# Mutating a helical minibinder against a hemerythrin-like protein

The binder covered a mostly helical surface of a hemerythrin-like domain-containing protein from Desulfovibrionaceae, where a strip of exposed methionine, leucine and isoleucine side chains ran between acidic patches. All structures and binding outcomes described here were predicted rather than measured.

Target sequence: MPRIEWNDSLKLGVSEIDEQHEKLIALINDLYDAFTQGKAQDVVDNIVSEAHDYIGYHFSTEQRLMEEHGYPVMDDHIEEHEDYILKSSDYLMASQDSDKNLPQDVLDYLTDWWKSHINGTDRKLTHFLKEKGIQ

Starting binder, 81 residues: DEERRKRRKKQKEIMREVREIMKMKDPEEVLERVAKLQEKVKDLNDKFGKRMKKLLDLIRLRANLKKYRRERRRRRRRRRQ

This is the structural model for those sequences.
């Protein structure tokens, strides 16, 4: 599983969303780098905590934009947010127990979520927003 | 030692309540239970307390999203009639 290099092809064209996506990718890369150094267990608790802080802020931004502009499939988009929050809650509970599988589980989930939600679902949202002239 | 045992017992009780809440389906019931548990952990400022506060914030956020989606669907159905 490769490190995700931030570049222009990952930008969706709505600056507020792109700034926040860059933060998530940095978290994924930090965990990936820790694995290559044999230090993943040392950092996973902090990464889970930072993902919590990211969740509230980023989802609120997207939900505000979807509501303001009448995004037709907002309910489906929010359901993906609900699923991520549930999974993130599971990781916070597992972090309390110092589960040795947690670093790999978090890395796999954040990478999969990036591929499907950020690079897929959010791309549909930003396409809609750009059609309305929002940058 | 006695304080240490009391603290660990309280932590286990809180974790049990959180697991129960996470299994609940009704967002209004979840919000009510989360609010009560948030008061229990309000003054806990150790590592456990800080983690529980974040966890309860996430659970509350998810329940609010479910409630918000239900209201949106009801409003859209009413407007189409």
């Amino acid at each position: 599983m490769p490190r995700i290099e931030w570049n222009d092809s990952l930008k969706l064209g709505v600056s507020e969303i792109d700034e926040q996506h860059e933060k998530l990718i940095a978290l994924i890369n930090d965990l990936y780098d820790a694995f290559t150094q044999g230090k993943a267990q040392d950092v996973v608790d902090n990464i889970v905590s930072e993902a919590h802080d990211y969740i509230g802020y980023h989802f609120s931004t997207e939900q505000r934009l979807m509501e303001e502009h009448g995004y037709p499939v907002m309910d489906d988009h929010i359901e993906e947010h609900e699923d991520y929050i549930l999974k993130s809650s599971d990781y916070l509970m597992a972090s309390q127990d110092s589960d040795k599988n947690l670093p790999q589980d978090v890395l796999d989930y954040l990478t999969d979520w990036w591929k499907s939600h950020i690079n897929g679902t959010d791309r549909k949202l930003t396409h809609f927003l750009k059609e309305k002239g929002i940058q | 030692d006695e304080e240490r045992r009391k603290r660990r017992k309280k932590q286990k009780e809180i974790m049990r309540e959180v697991r129960e809440i996470m299994k609940m389906k009704d967002p209004e019931e979840v919000l009510e239970r989360v609010a009560k548990l948030q008061e229990k952990v309000k003054d806990l400022n150790d590592k456990f307390g800080k983690r529980m506060k974040k966890l309860l914030d996430l659970i509350r956020l998810r329940a609010n999203l479910k409630k918000y989606r239900r209201e949106r669907r009801r409003r859209r159905r009413r407007r189409r009639q």

Binder helix 1 lay against target M93 and Q96, while helix 3 followed the strip from target L92 past I85 to I78 and M74. Each candidate was made from, and compared with, the best design so far, termed the parent.

## M22→I/K47→Y/K54→T/R62→F

Binder M22 touched target S89, D90 and M93, K47 grazed target D45, K54 bonded to target S49 and D53, and R62 met target E82, I85 and L86. The candidate's predicted engagement fell sharply. The binder adopted a different pose, with I22 on target E82 and L86, Y47 on L92, F62 on I78, and T54 disengaged. No single mutation could be blamed.

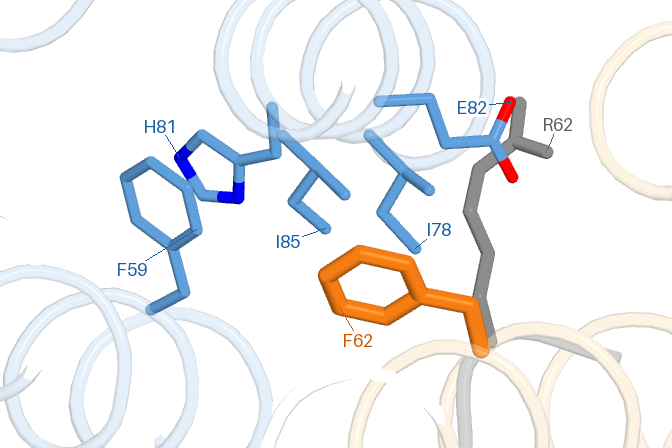
R62→F near target I78, E82 and I85, with the old binder overlaid on the new pose (old side chain gray, new orange, target residues blue). These views use one predicted model apiece and draw its polar contacts as dashes; the text follows the consensus of the predictions, so the two can differ.

## R69→H

Binder R69, in helix 3, lay along target D75, I78 and E79 and formed a salt bridge with E82. Histidine greatly weakened predicted binding. It hydrogen-bonded to target E82 and the D75 backbone, but neither it nor binder K66 retained a salt bridge to E82. A short, largely neutral ring probably served this acidic patch poorly.

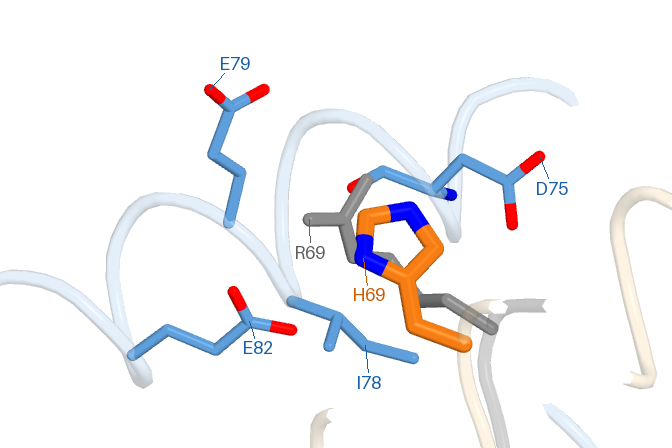
R69→H beside target D75, I78, E79 and E82.

## R51→I/L58→Y/L61→M/R62→I

Binder R51 paired with target D45 and hydrogen-bonded to Q96, while binder L58, L61 and R62 surrounded target I85. The candidate was a predicted regression from the parent. Y58 additionally reached target S89 and L92, and M61 stayed on I85, but the isoleucines lost the arginines' polar bonds, which may have outweighed the added packing.

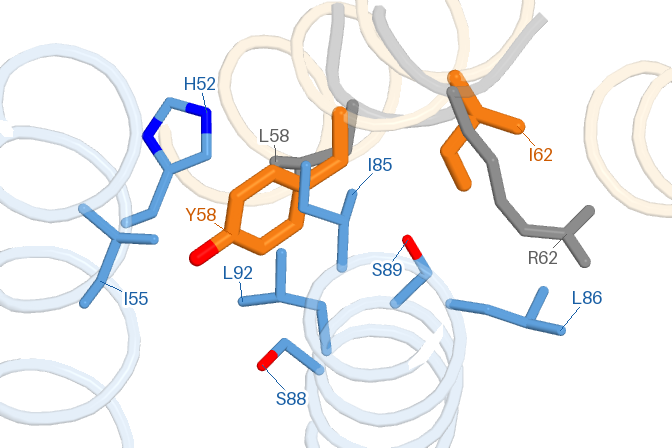
L58→Y/R62→I with target H52, I85, L86, S89 and L92.

## F48→Q

Binder F48, early in helix 3, rested against target Q96. With glutamine, engagement likely faded. Q48 still touched Q96, but binder R51 lost its hydrogen bond to that residue, suggesting that the ring had helped organize this corner.

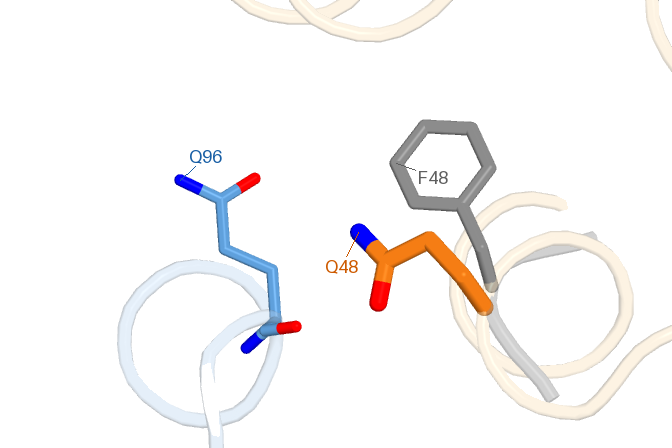
F48→Q beside target Q96, with the old binder overlaid on the new pose.

## M15→N

Binder M15, in helix 1, also touched target Q96. Asparagine strengthened predicted binding, and this candidate became the parent. N15 contacted target M93 and hydrogen-bonded to Q96. Pairing the amides plausibly outweighed the loss of salt bridges from binder R19 and R51 to target D97 and D45.

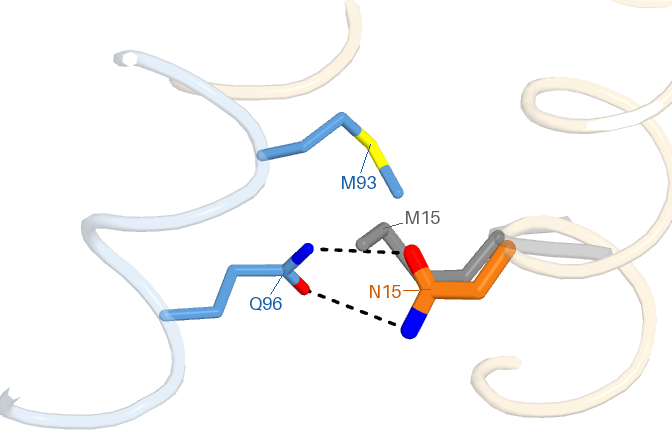
M15→N beside target M93 and Q96.

## R62→Y

Binder R62 hydrogen-bonded to the backbone of target E82 and covered I85 and L86. Tyrosine was a step back in predicted binding. It still touched E82 and L86, but gave up the backbone bond and I85, which may explain the decline.

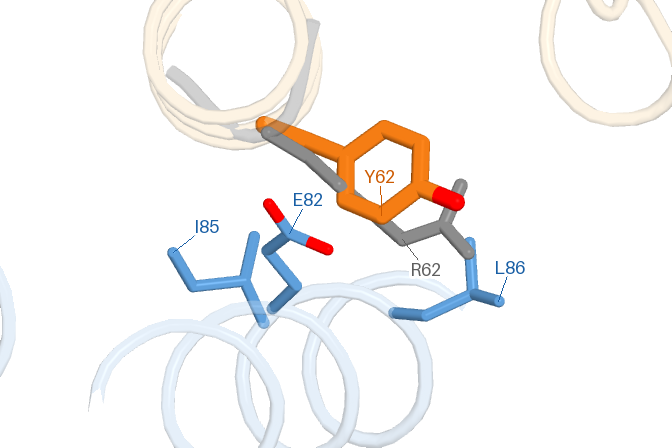
R62→Y beside target E82, I85 and L86.

## N15→M/E29→K/K47→P/Y68→F

Binder N15, K47 and Y68 made polar bonds to target Q96, D45 and E67, respectively; E29, in helix 2, had no stable partner. This candidate's engagement likely diminished. All those bonds disappeared, although M15 and F68 stayed in contact, and proline may also have strained helix 3.

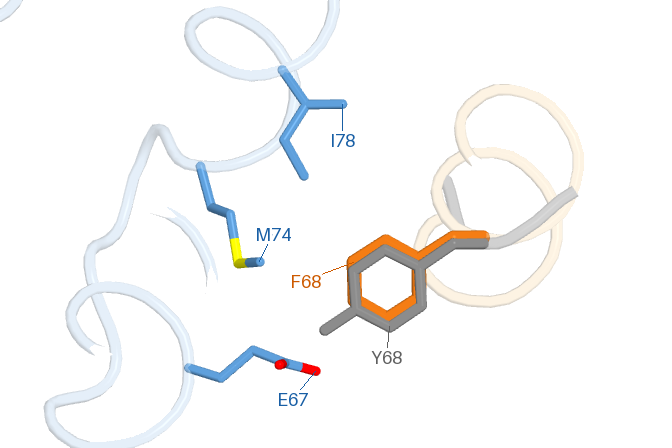
Y68→F with target E67, M74 and I78.

## R51→M

In the parent, binder R51 leaned on target L92 and Q96 and hydrogen-bonded to S95. Methionine left predicted binding about as it was, and was not retained. It preserved the L92 and Q96 contacts, suggesting that a long, flexible chain mattered more here than charge.

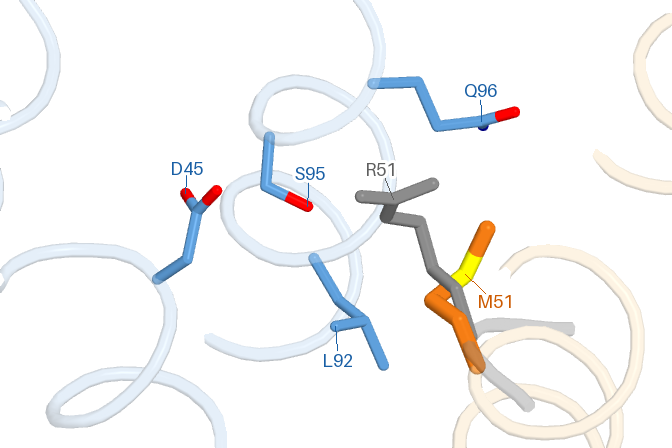
R51→M among target D45, L92, S95 and Q96.

## N15→K/Y68→F/R70→K/R75→E

Binder N15 and Y68 hydrogen-bonded to target Q96 and E67, whereas R70 and R75 made no lasting contact. The candidate fell behind the parent in predicted binding. K15 touched only target M93, and both hydrogen bonds were lost, leaving either as a possible cause.

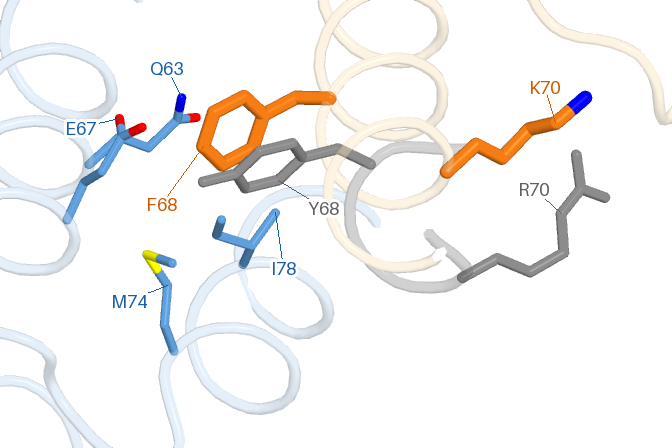
Y68→F/R70→K with target Q63, E67, M74 and I78.

## Y68→F

Binder Y68, which bonded to target E67 and lay over M74 and I78, was next mutated alone. Engagement likely remained steady, and the parent was kept. F68 touched the same residues, so the hydroxyl appeared dispensable. This made loss of N15 a likelier cause of the earlier declines involving Y68→F.

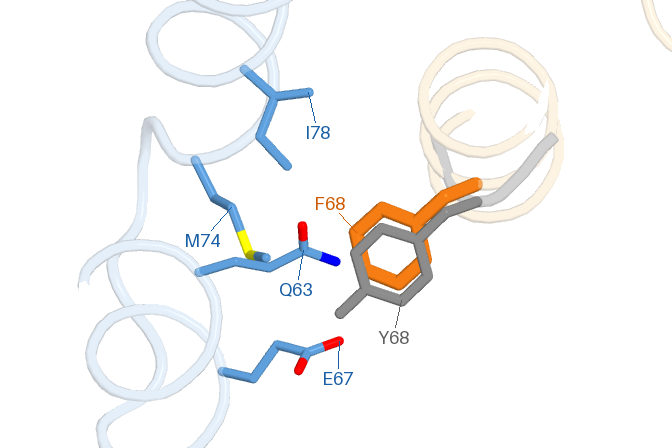
Y68→F beside target Q63, E67, M74 and I78.

## K54→I/R62→Y/L65→S/K67→I

Binder K54 met target S49, H52 and D53, R62 spanned target E82, I85 and L86, L65 touched target I78 and E82, and K67 was unengaged. Together, the mutations strengthened predicted binding, giving a new parent. I54 nestled among target V48, S49, H52 and L92, plausibly extending the hydrophobic interface. Y62 covered target E82, I85 and L86, S65 hydrogen-bonded to E82, and I67 remained free. Since R62→Y alone had been unfavorable, the accompanying mutations apparently offset or altered its effect.

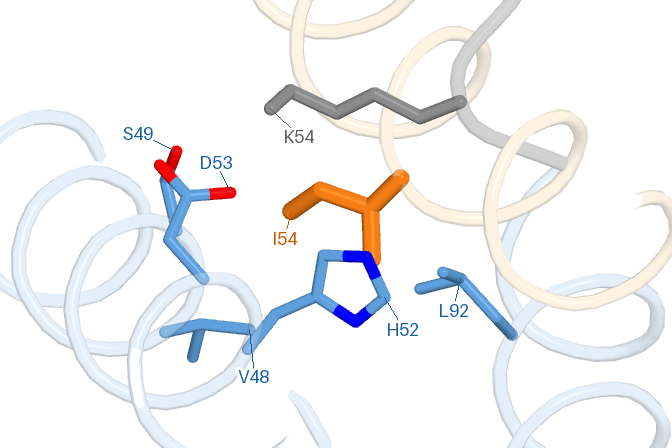
K54→I among target V48, S49, H52, D53 and L92.

## V18→L

Binder V18, in helix 1, sat against target M93. Leucine brought a predicted regression. It kept that contact, but binder N15 lost target M93 and binder M22 lost target S89, as though the larger side chain had pushed its neighbors away.

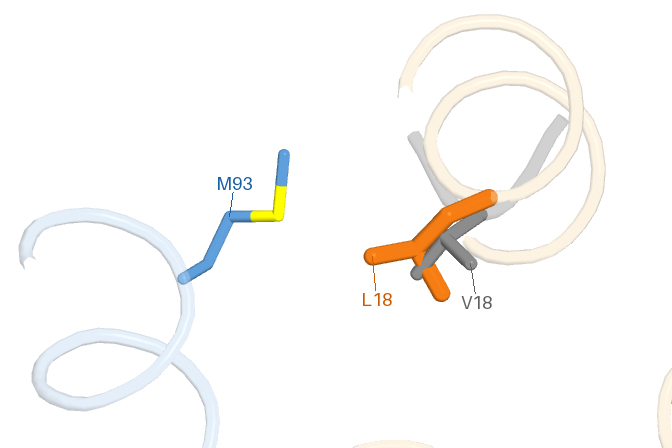
V18→L beside target M93.

## R80→N

Binder R80, near the C-terminus, had no persistent target contact. With asparagine, engagement likely held level, and the parent stood. N80 was equally detached, consistent with a position outside the interface.

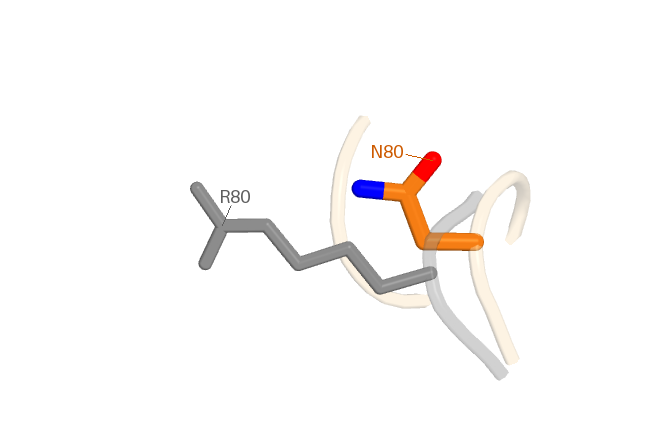
R80→N, with no target residue near enough to draw.

## L58→M

Binder L58, midway along helix 3, contacted target H52, I85, S88 and S89. Methionine left modelled binding essentially unchanged and was not adopted. It traded I85 for L92, apparently an even exchange of hydrophobic partners.

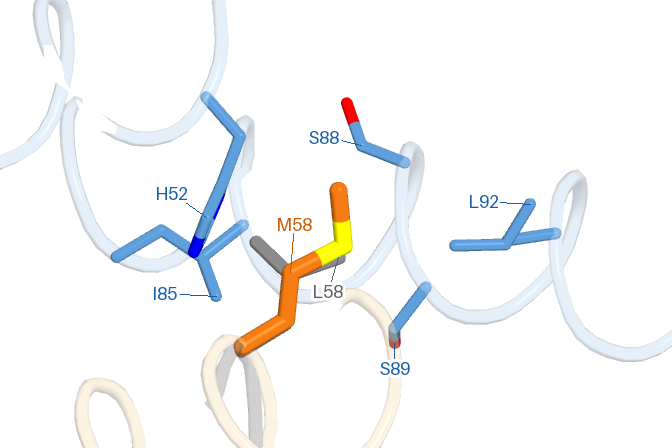
L58→M among target H52, I85, S88, S89 and L92.

## K47→S

Binder K47 now bonded to target Q41 and to D99 in a target loop. Serine represented no clear predicted change, so the parent remained. S47 hydrogen-bonded to target D45 instead, suggesting that this edge accepted alternative polar pairings.

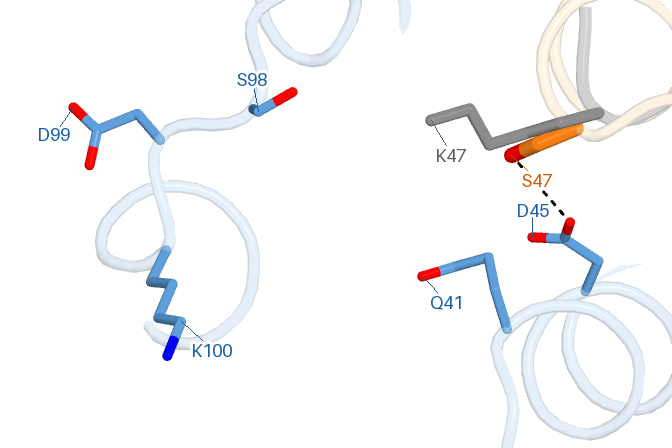
K47→S near target Q41, D45 and D99.

## R19→L/F48→T/I54→H/I59→H

Binder R19 met target M93 and D97, F48 touched target Q96, I54 adjoined target V48 and L92, and I59 brushed target S89. Predicted engagement dropped steeply. In a changed pose, L19 reached target F59 and I85, H59 bonded to target S89, and T48 and H54 were largely disengaged. Removing several nonpolar side chains together may have undone the original arrangement.

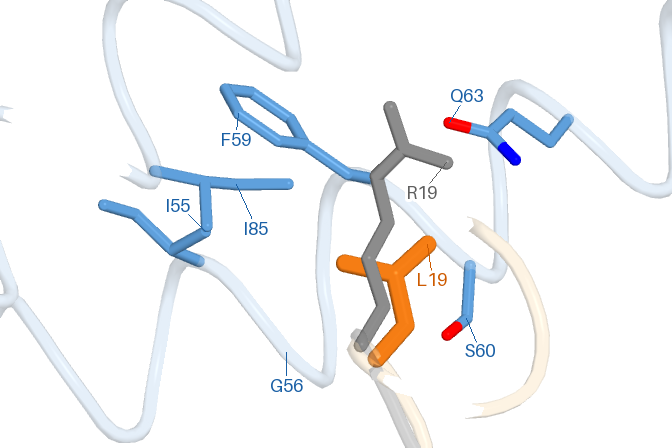
R19→L near target F59 and I85, with the old binder overlaid on the new pose.

## M52→N

Binder M52, in helix 3, lay against target Q96. Asparagine was a predicted setback relative to the parent. N52 held no stable target contact, probably because it lacked methionine's reach and nonpolar bulk.

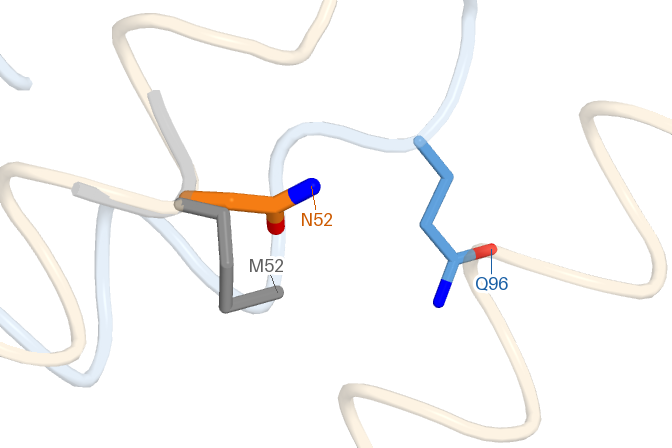
M52→N near target Q96.

## I54→K

This reversion removed the binder isoleucine that touched target V48, S49, H52 and L92. Engagement likely weakened. Lysine regained its bonds to target S49 and D53 but lost V48 and L92. The comparison isolated a contribution from I54 and suggested that hydrophobic packing here was worth more than the salt bridge.

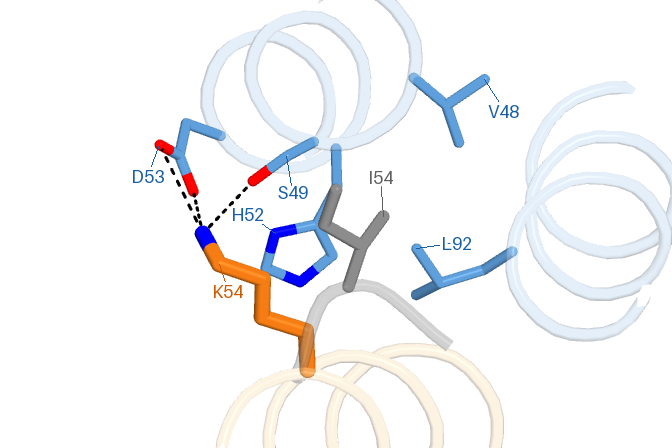
I54→K among target V48, S49, H52, D53 and L92.

## M15→N/K54→I/R62→Y/L65→S/K67→I

The best design overall carried these five mutations. It was predicted to bind better than the starting binder, with a confidently modelled interface.

Final sequence: DEERRKRRKKQKEINREVREIMKMKDPEEVLERVAKLQEKVKDLNDKFGKRMKILLDLIRLYANSKIYRRERRRRRRRRRQ

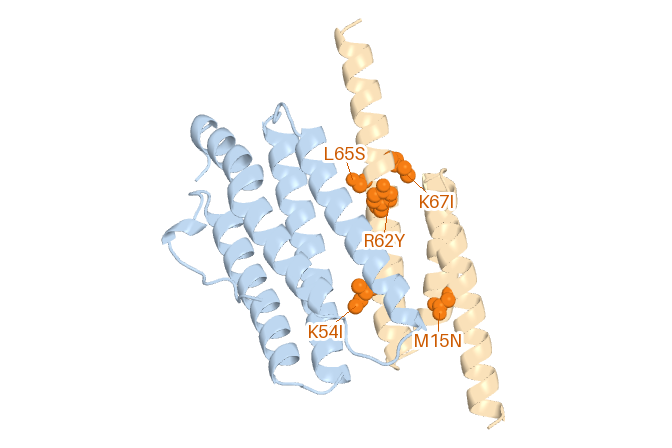
The final complex, with the target pale blue, the binder pale orange and side chains differing from the start as orange spheres.

## What the target wanted from a binder

The predictions favored nonpolar coverage of the target's central strip: isoleucine at binder position 54, leucine or methionine at 58, and the unvaried L55 between them. Near target M93 and Q96, they favored asparagine at binder position 15, compact valine at 18, bulky nonpolar residues at 48 and 52, and a long chain at 51. The N15 hydrogen bond to target Q96 was absent from the final model, so its role remained uncertain.

At the acidic patch around target D75 and E82, the preferred design kept binder K66, R69 and R72 positive, with direct evidence only for R69. Either aromatic residue tried at 68 served, whereas Y62, S65 and I67 were supported only in combination. The predictions argued against histidine at 69, extra bulk at 18, and polar replacements at 48, 52 or 54.